Target, LysR family transcriptional regulator from unclassified Marinomonas (possibly one domain of it): MQLDDILKLDIKLLVAFATIMEEGSVSRAAEKLGVTQPALSKSLQRLRELFKDSLFTRQAYGLTPTARASELHDLIQPILSSLSELMSSKYLGFKKPRSPL

Starting design, an 84-residue minibinder: EEEERRRREGEEEERRRRRAAYLLKKAVKNFFKLLLAIPGGPSDEARREVQEFLRQLFNNDDLRELAERFIEEEIEEEEEERRR

The two are predicted to dock like this:
């Protein structure tokens, strides 16, 4: 048994999931993230194993999220949005000690 | 005029602090909800890694202290719900 067999919730996996939700396509999401399609498909497989759900089903016009994927997106999108705003220089202890004033 | 400018700057900074605290609390709550969405529950290691990620996300002692407080609040709420 390897330590890396322990499933690890990772911000990169959350970003991968959200991008696939937004694009409706693994191929387009891979392009947007700057990764190969096989790499993103592996990330999706890890998410499927973690949440024990297919998350997306193939349709004639692209991917359709499962009900579970939609629920997860409702949890994940606010996390990413909140963290993105918090990580701006505006909030990270930059109370204008290095203001151009 | 200068006193009014200082007052406005102080009020603006206080608003930014309240906004940051709100966003941090919301992020912590949503991470804990996400951990609970894992079938069979998260491992203790996964729970610790999320907590450590949140603590190390900021190089600001005030935000790090708030994260610790909000994490502790979520743990206590889970324990109280379990007792009912």
């Amino acid at each position: 048994m390897q330590l890396d067999d322990i499933l690890k919730l990772d911000i990169k996996l959350l970003v991968a999931f959200a991008t696939i939700m937004e694009e409706g396509s693994v191929s387009r999401a891979a392009e947007k993230l700057g990764v190969t399609q096989p790499a993103l498909s592996k990330s999706l497989q890890r998410l499927r194993e973690l949440f024990k759900d297919s998350l997306f089903t193939r349709q004639a016009y692209g991917l359709t999220p499962t009900a579970r994927a939609s629920e997860l997106h409702d949890l994940i999108q606010p996390i990413l949005s909140s963290l993105s705003e918090l990580m701006s220089s505006k909030y990270l202890g930059f109370k204008k000690p290095r203001s151009p004033l | 005029e200068e006193e009014e400018r200082r007052r406005r700057e102080g009020e603006e900074e206080e608003r930014r602090r309240r906004r940051a605290a709100y966003l941090l609390k919301k992020a912590v709550k949503n991470f804990f909800k996400l951990l609970l969405a894992i079938p069979g529950g998260p491992s203790d290691e996964a729970r610790r890694e999320v907590q450590e990620f949140l603590r190390q996300l900021f190089n600001n002692d005030d935000l790090r202290e708030l994260a610790e407080r909000f994490i502790e609040e979520e743990i206590e709420e889970e324990e109280e719900e379990r007792r009912r």

All structures and binding outcomes described here were computed; none was measured in an experiment.

## Round 1: Phe31 to Tyr

Once the Phe31 to Tyr variant was adopted, the binder was predicted to bind the target more loosely, so the starting design stayed on as the parent. Residue 31 sits in helix 1 of the binder, where Phe31 packed against Leu14 and Ile79 of the target. Tyr31 kept Ile79 and gained a side-chain hydrogen bond to the backbone of target Leu9, but it lost Leu14. A likely reading is that one new polar contact did not make up for the lost nonpolar one.

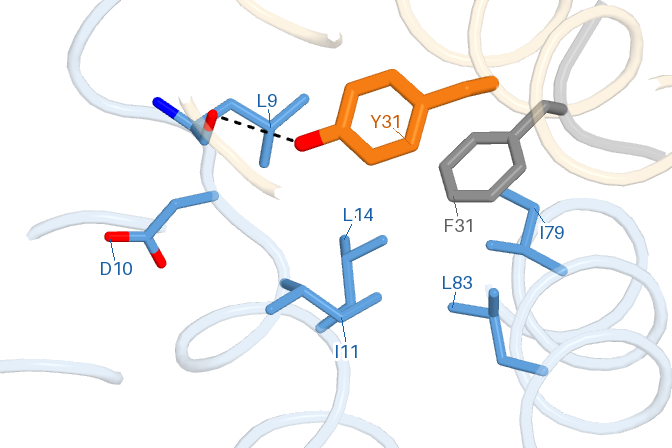
Close-up of Phe31 to Tyr, with the old side chain in gray, the new one in orange, and target residues including Leu9, Leu14 and Ile79 in blue. Dashes in these pictures mark polar contacts in a single prediction; the text goes by what most predictions agree on, which may be fewer bonds.

## Round 2: Arg47 to Leu

Introduced into this binder, Arg47 to Leu was a predicted setback for binding, and the parent was unchanged. Residue 47 is in helix 2. Neither the arginine nor the leucine made a steady contact with the target, and no other contact was seen to change. The contacts therefore don't explain the result. It is a reminder that a position away from the interface can still matter to a prediction.

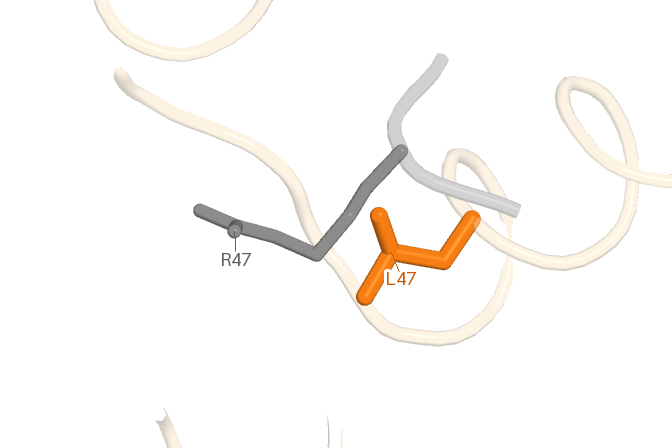
Close-up of Arg47 to Leu, where no target residue is close enough to be drawn.

## Round 3: Glu45 to Arg

With Glu45 to Arg in the sequence, predicted affinity was essentially unchanged, and the parent was kept. Glu45, also in helix 2, had only a marginal contact with target Ile6. Arg45 was just as peripheral, now near target Asp4. Opposite charges could attract there, but the contact was probably too slight to count for much. Elsewhere, the binder's Leu57 lost its packing on target Leu83, with no clear cost.

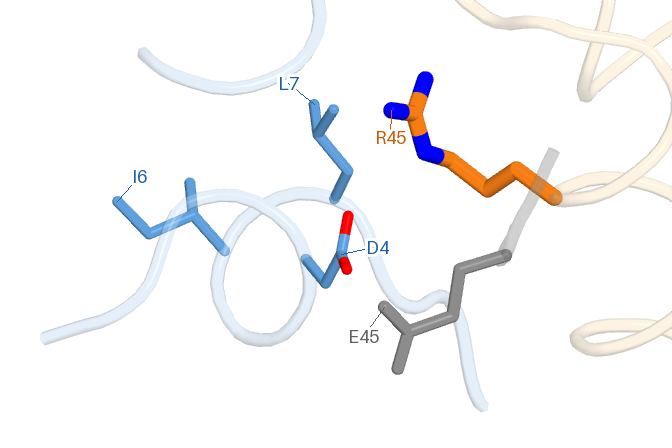
Close-up of Glu45 to Arg, with target residues Asp4, Ile6 and Leu7 drawn.

## Round 4: Arg17 to Tyr

The Arg17 to Tyr variant, modelled in complex with the target, was seemingly a stronger binder, and it became the new parent. Arg17, near the start of helix 1, had no steady contact with the target. Tyr17 packed against Phe94, Lys96 and Pro97 in a target loop. An aromatic ring suits the nonpolar surfaces of Phe94 and Pro97, which probably helped.

Neighboring contacts shifted as well. The side chains of binder residues Arg16 and Asn60 gained hydrogen bonds to the backbone of target Lys90 and Phe94 respectively, and Ala20 came to pack on Phe94. Leu34 lost its contact with target Ile79.

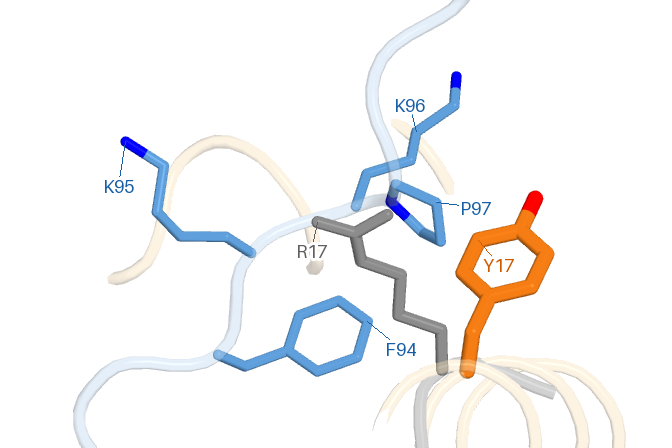
Close-up of Arg17 to Tyr, with target residues Phe94, Lys95, Lys96 and Pro97 drawn.

## Round 5: Glu45 to Arg

This was the mutation of round 3, now made on the Tyr17 parent. In the Glu45 to Arg variant, the predicted interaction with the target was again preserved, and the parent stayed as it was. Glu45 packed on target Ile6 in this parent, whereas Arg45 had no steady contact. Losing that packing made no visible difference, which suggests that this edge of helix 2 contributed little.

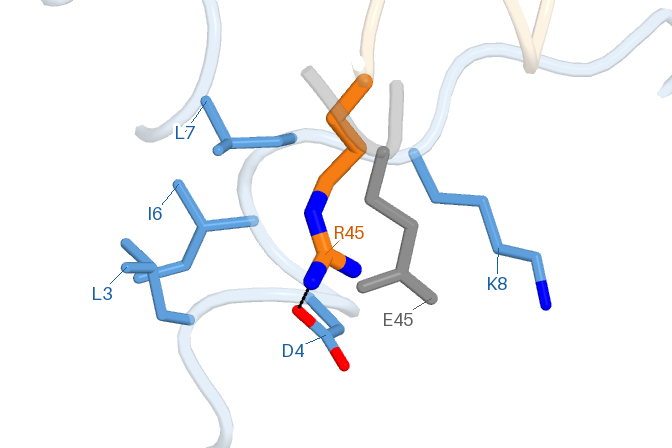
Close-up of Glu45 to Arg in the Tyr17 parent, with target residues including Asp4, Ile6 and Leu7 drawn.

## Round 6: Pro39 to Tyr

Given Pro39 to Tyr, the binder was predicted to bind the target worse, and the parent was retained. Pro39 lies in the loop after helix 1 and packed on target Phe51 and Lys52. Tyr39 held neither contact. The larger side chain may simply not have fitted in proline's place.

The surroundings rearranged too. The binder's Phe31 and Leu34 both lost target Leu14, although Phe31 picked up Leu9 and Leu34 regained Ile79. Arg16 also lost its hydrogen bond to the backbone of Lys90.

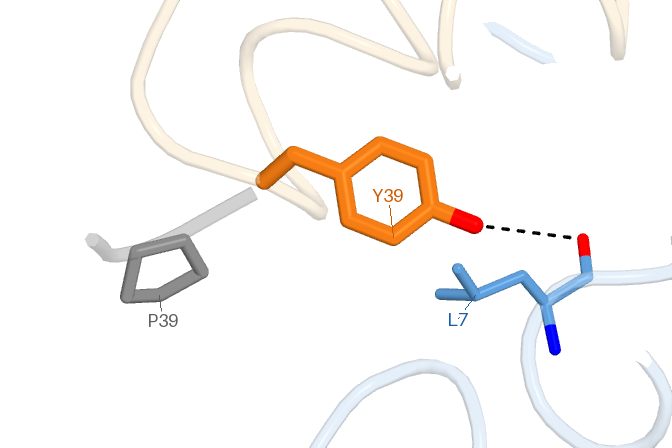
Close-up of Pro39 to Tyr, with the old binder laid onto the new pose and target residue Leu7 drawn.

## Round 7: Phe58 to Glu

Once the Phe58 to Glu variant was adopted, the binder was predicted to bind the target far more loosely. The parent did not change. Phe58, in the loop after helix 2, packed on target Leu86. Glu58 made no steady contact, plausibly because a charged side chain is poorly suited to a nonpolar site. Contacts were also lost further away: Arg16 to the backbone of Lys90, Ala20 to Phe94, and Phe53 to Ile11 of the target.

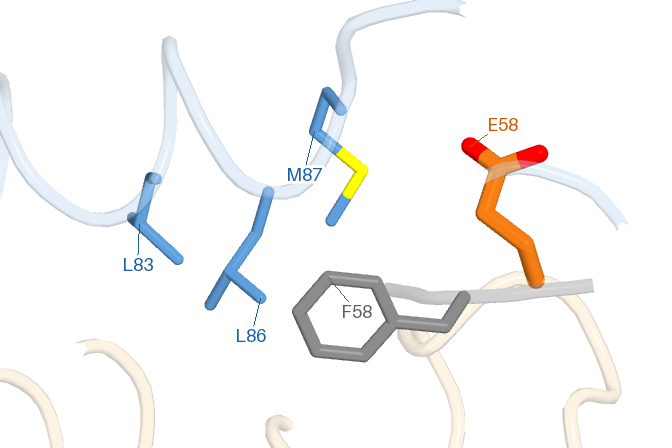
Close-up of Phe58 to Glu, with target residues Leu83, Leu86 and Met87 drawn.

## Round 8: Phe31 to Asn

Introduced into this binder, Phe31 to Asn was a large predicted setback for binding, and the parent was kept. In the parent, Phe31 packed on target Leu14 and Ile79. With Asn31, the model no longer placed the binder on the target with any confidence, so its new contacts can't be read reliably. Asparagine is smaller and polar, and probably could not replace the ring between those two nonpolar residues.

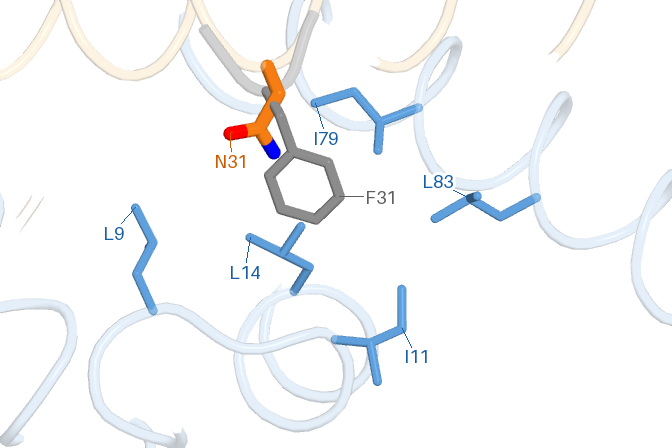
Close-up of Phe31 to Asn, with target residues including Leu9, Leu14 and Ile79 drawn.

## Round 9: Leu63 to Asp

With Leu63 to Asp in the sequence, predicted affinity was much lower, and the parent stood. Leu63, in helix 3, packed on target Phe94. Asp63 had only marginal contact with Tyr91 and Gly93. A charged side chain is likely a poor partner for the ring of Phe94.

The binder's Asn60 and Asp62 also lost their packing on Phe94, and Arg16 lost its hydrogen bond to the backbone of Lys90. A regained contact between Leu34 and target Ile79 did not offset this.

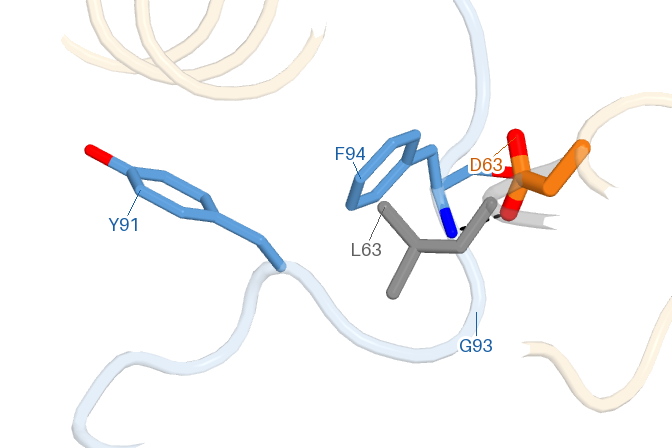
Close-up of Leu63 to Asp, with the old binder laid onto the new pose and target residues Tyr91, Gly93 and Phe94 drawn.

## Round 10: Leu34 to Ala

The Leu34 to Ala variant, modelled in complex with the target, was seemingly a much weaker binder, and the parent was unchanged. Leu34, in helix 1, touched more of the target than any other residue mutated so far: Leu9, Leu14, Phe51, Leu75 and Ile76. With Ala34, the predicted placement of the binder became unreliable. Alanine is also nonpolar, so the missing bulk is the likelier problem.

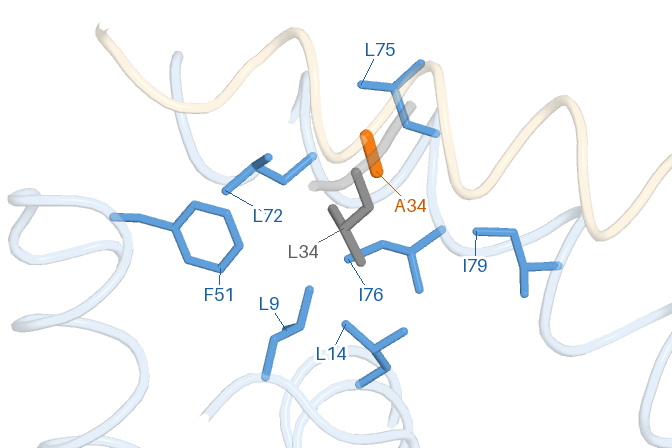
Close-up of Leu34 to Ala, with target residues including Leu9, Leu14, Phe51, Leu75 and Ile76 drawn.

## Round 11: Leu23 to Ala

In the Leu23 to Ala variant, the predicted interaction with the target was greatly weakened, and the parent remained. Leu23, in helix 1, packed on target Ser82, Glu85 and Leu86. Ala23 kept Ser82 and Leu86 but lost Glu85. The shorter side chain probably filled the site less well.

Nearby, the binder's Ala27 lost Leu83, Asn60 lost its packing on Phe94, and Arg16 exchanged its hydrogen bond to the backbone of Lys90 for packing on Tyr91.

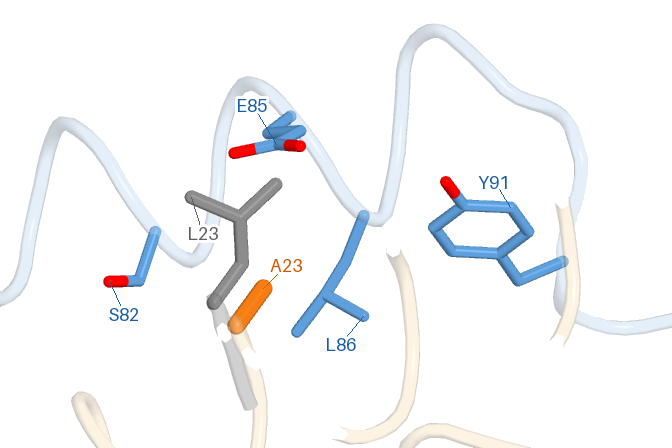
Close-up of Leu23 to Ala, with target residues Ser82, Glu85, Leu86 and Tyr91 drawn.

## Round 12: Asp62 to Thr

Given Asp62 to Thr, the binder was predicted to bind the target no differently, and the parent was kept. Asp62, in helix 3, packed on target Phe94, Lys95 and Lys96, and its side chain hydrogen-bonded to the backbone of Lys96. Thr62 reproduced all of these contacts, which fits the flat result. The binder's Glu65 lost its salt bridge with Lys96, while Arg16 gained packing on Phe94.

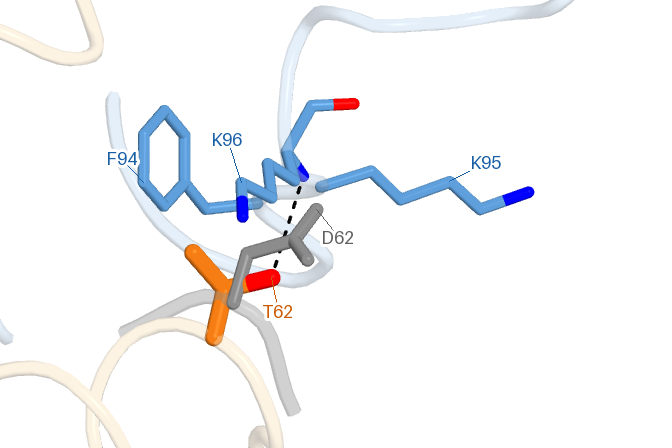
Close-up of Asp62 to Thr, with target residues Phe94, Lys95 and Lys96 drawn.

## Round 13: Lys26 to Arg

Once the Lys26 to Arg variant was adopted, the binder was predicted to bind the target more tightly, and it became the new parent. Lys26, in helix 1, had been only marginally in contact with target Pro78 and Ser82. Arg26 packed on Pro78 and hydrogen-bonded to Ser81 and Ser82. Arginine can form more hydrogen bonds than lysine, which may be why it suited this pair of serines.

Three contacts appeared alongside: a hydrogen bond from the backbone of Leu23 to Ser82, one from the side chain of Asn30 to the backbone of Leu75, and packing of Phe58 on Met87.

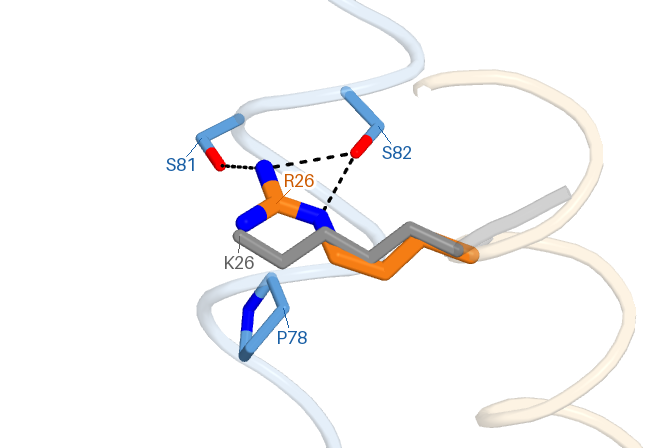
Close-up of Lys26 to Arg, with target residues Pro78, Ser81 and Ser82 drawn.

## Round 14: Leu24 to Gln

Introduced into this binder, Leu24 to Gln was a large predicted setback for binding, and the parent was retained. Leu24, in helix 1, packed on target Leu86. With Gln24, the model gave no trustworthy placement for the complex. Glutamine is similar in length to leucine but polar, so polarity against Leu86 is the probable fault.

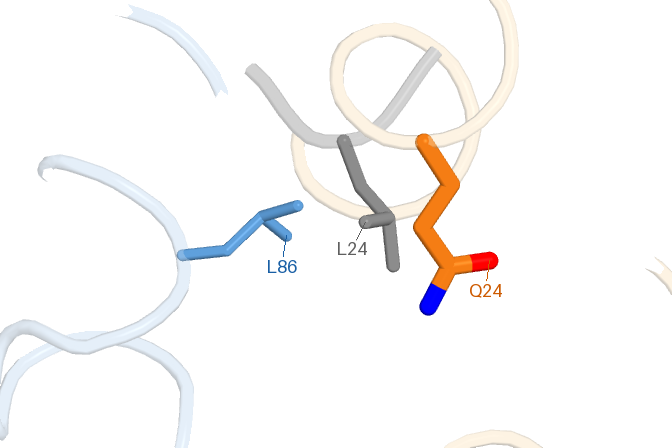
Close-up of Leu24 to Gln, with target residue Leu86 drawn.

## Round 15: Phe31 to Tyr

The mutation of round 1 was made again, this time on a parent carrying Tyr17 and Arg26. With Phe31 to Tyr in the sequence, predicted affinity was higher, and the variant became the new parent. Tyr31 now kept both Leu14 and Ile79 of the target, and its side chain hydrogen-bonded to the backbone of Leu9 and Ile11. The polar contacts probably paid off because the nonpolar ones survived. Asn30's hydrogen bond to the backbone of Leu75 was lost. Whether Tyr17, Arg26 or both made the difference was not isolated.

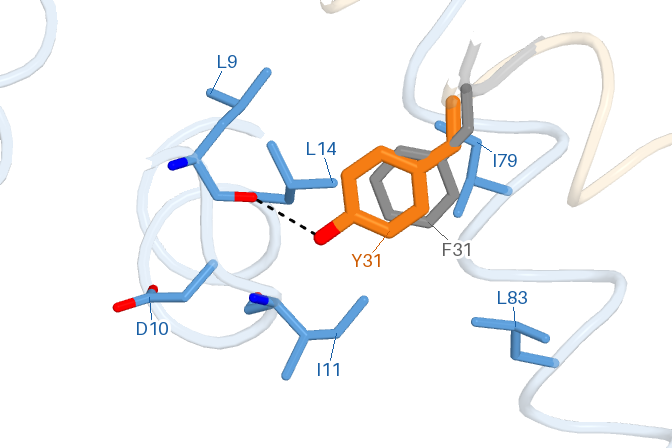
Close-up of Phe31 to Tyr in the parent with Tyr17 and Arg26, with target residues including Leu9, Ile11, Leu14 and Ile79 drawn.

## Round 16: Glu45 to Arg

This mutation was now made on the Tyr31 parent. The Glu45 to Arg variant, modelled in complex with the target, was seemingly a much weaker binder, and the parent was kept. Glu45 had only a marginal contact with target Asp4, while Arg45 packed on Leu7. Two contacts disappeared elsewhere: Arg26's hydrogen bond to Ser81 and Glu49's packing on Lys8. These losses may have contributed, but they don't clearly explain so large a drop after two neutral results.

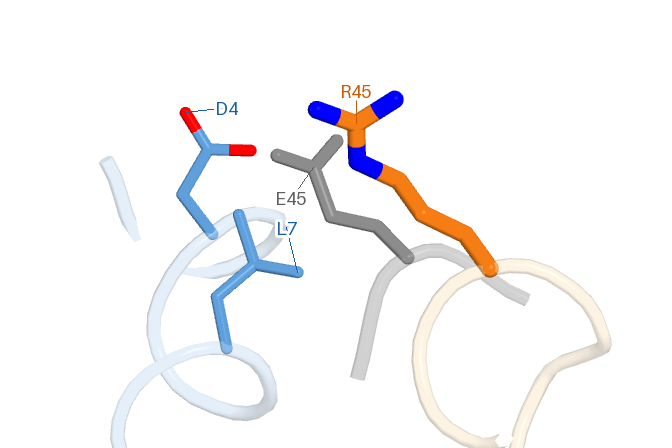
Close-up of Glu45 to Arg in the Tyr31 parent, with target residues Asp4 and Leu7 drawn.

## The final design

The best design overall was the variant from round 15, which carries Arg17 to Tyr, Lys26 to Arg and Phe31 to Tyr. It was predicted to bind far better than the starting design.

Final design: EEEERRRREGEEEERRYRRAAYLLKRAVKNYFKLLLAIPGGPSDEARREVQEFLRQLFNNDDLRELAERFIEEEIEEEEEERRR

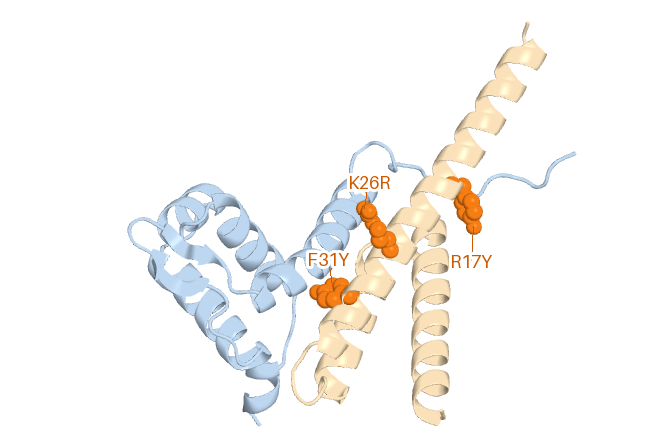
The whole final complex, with the target in pale blue, the binder in pale orange, and the side chains that differ from the start as orange spheres.

## What this target wants from a binder

The predictions favor a nonpolar face along helix 1 of the binder. Leu34 needs its full bulk for the pocket around target Leu9, Leu14, Phe51, Leu75 and Ile76, and Leu23 likewise lost much when cut back to alanine. Leu24 should stay nonpolar against Leu86. Position 31 needs an aromatic ring: asparagine fared badly, while tyrosine helped only in the later parent, where it kept its packing and also reached the backbone of Leu9 and Ile11.

Beyond helix 1, the predictions favor Phe58 against Leu86 and Leu63 against Phe94, and both sites responded badly to an acidic side chain. Pro39 is best left in place beside Phe51 and Lys52.

Around this core, an aromatic side chain at position 17 suits Phe94 and Pro97, and arginine at 26 suits Pro78 and the serines at 81 and 82. Position 62 tolerated either aspartate or threonine.

What to avoid is polar or charged side chains at the nonpolar contacts, and trimming the large leucines. Glu45 is safest kept, since arginine there was neutral twice and then costly, for reasons that remain unclear. Arg47 is also better left alone, though its contacts don't show why. The two outcomes for Tyr31 suggest that a mutation rejected in one parent can be worth retrying in another.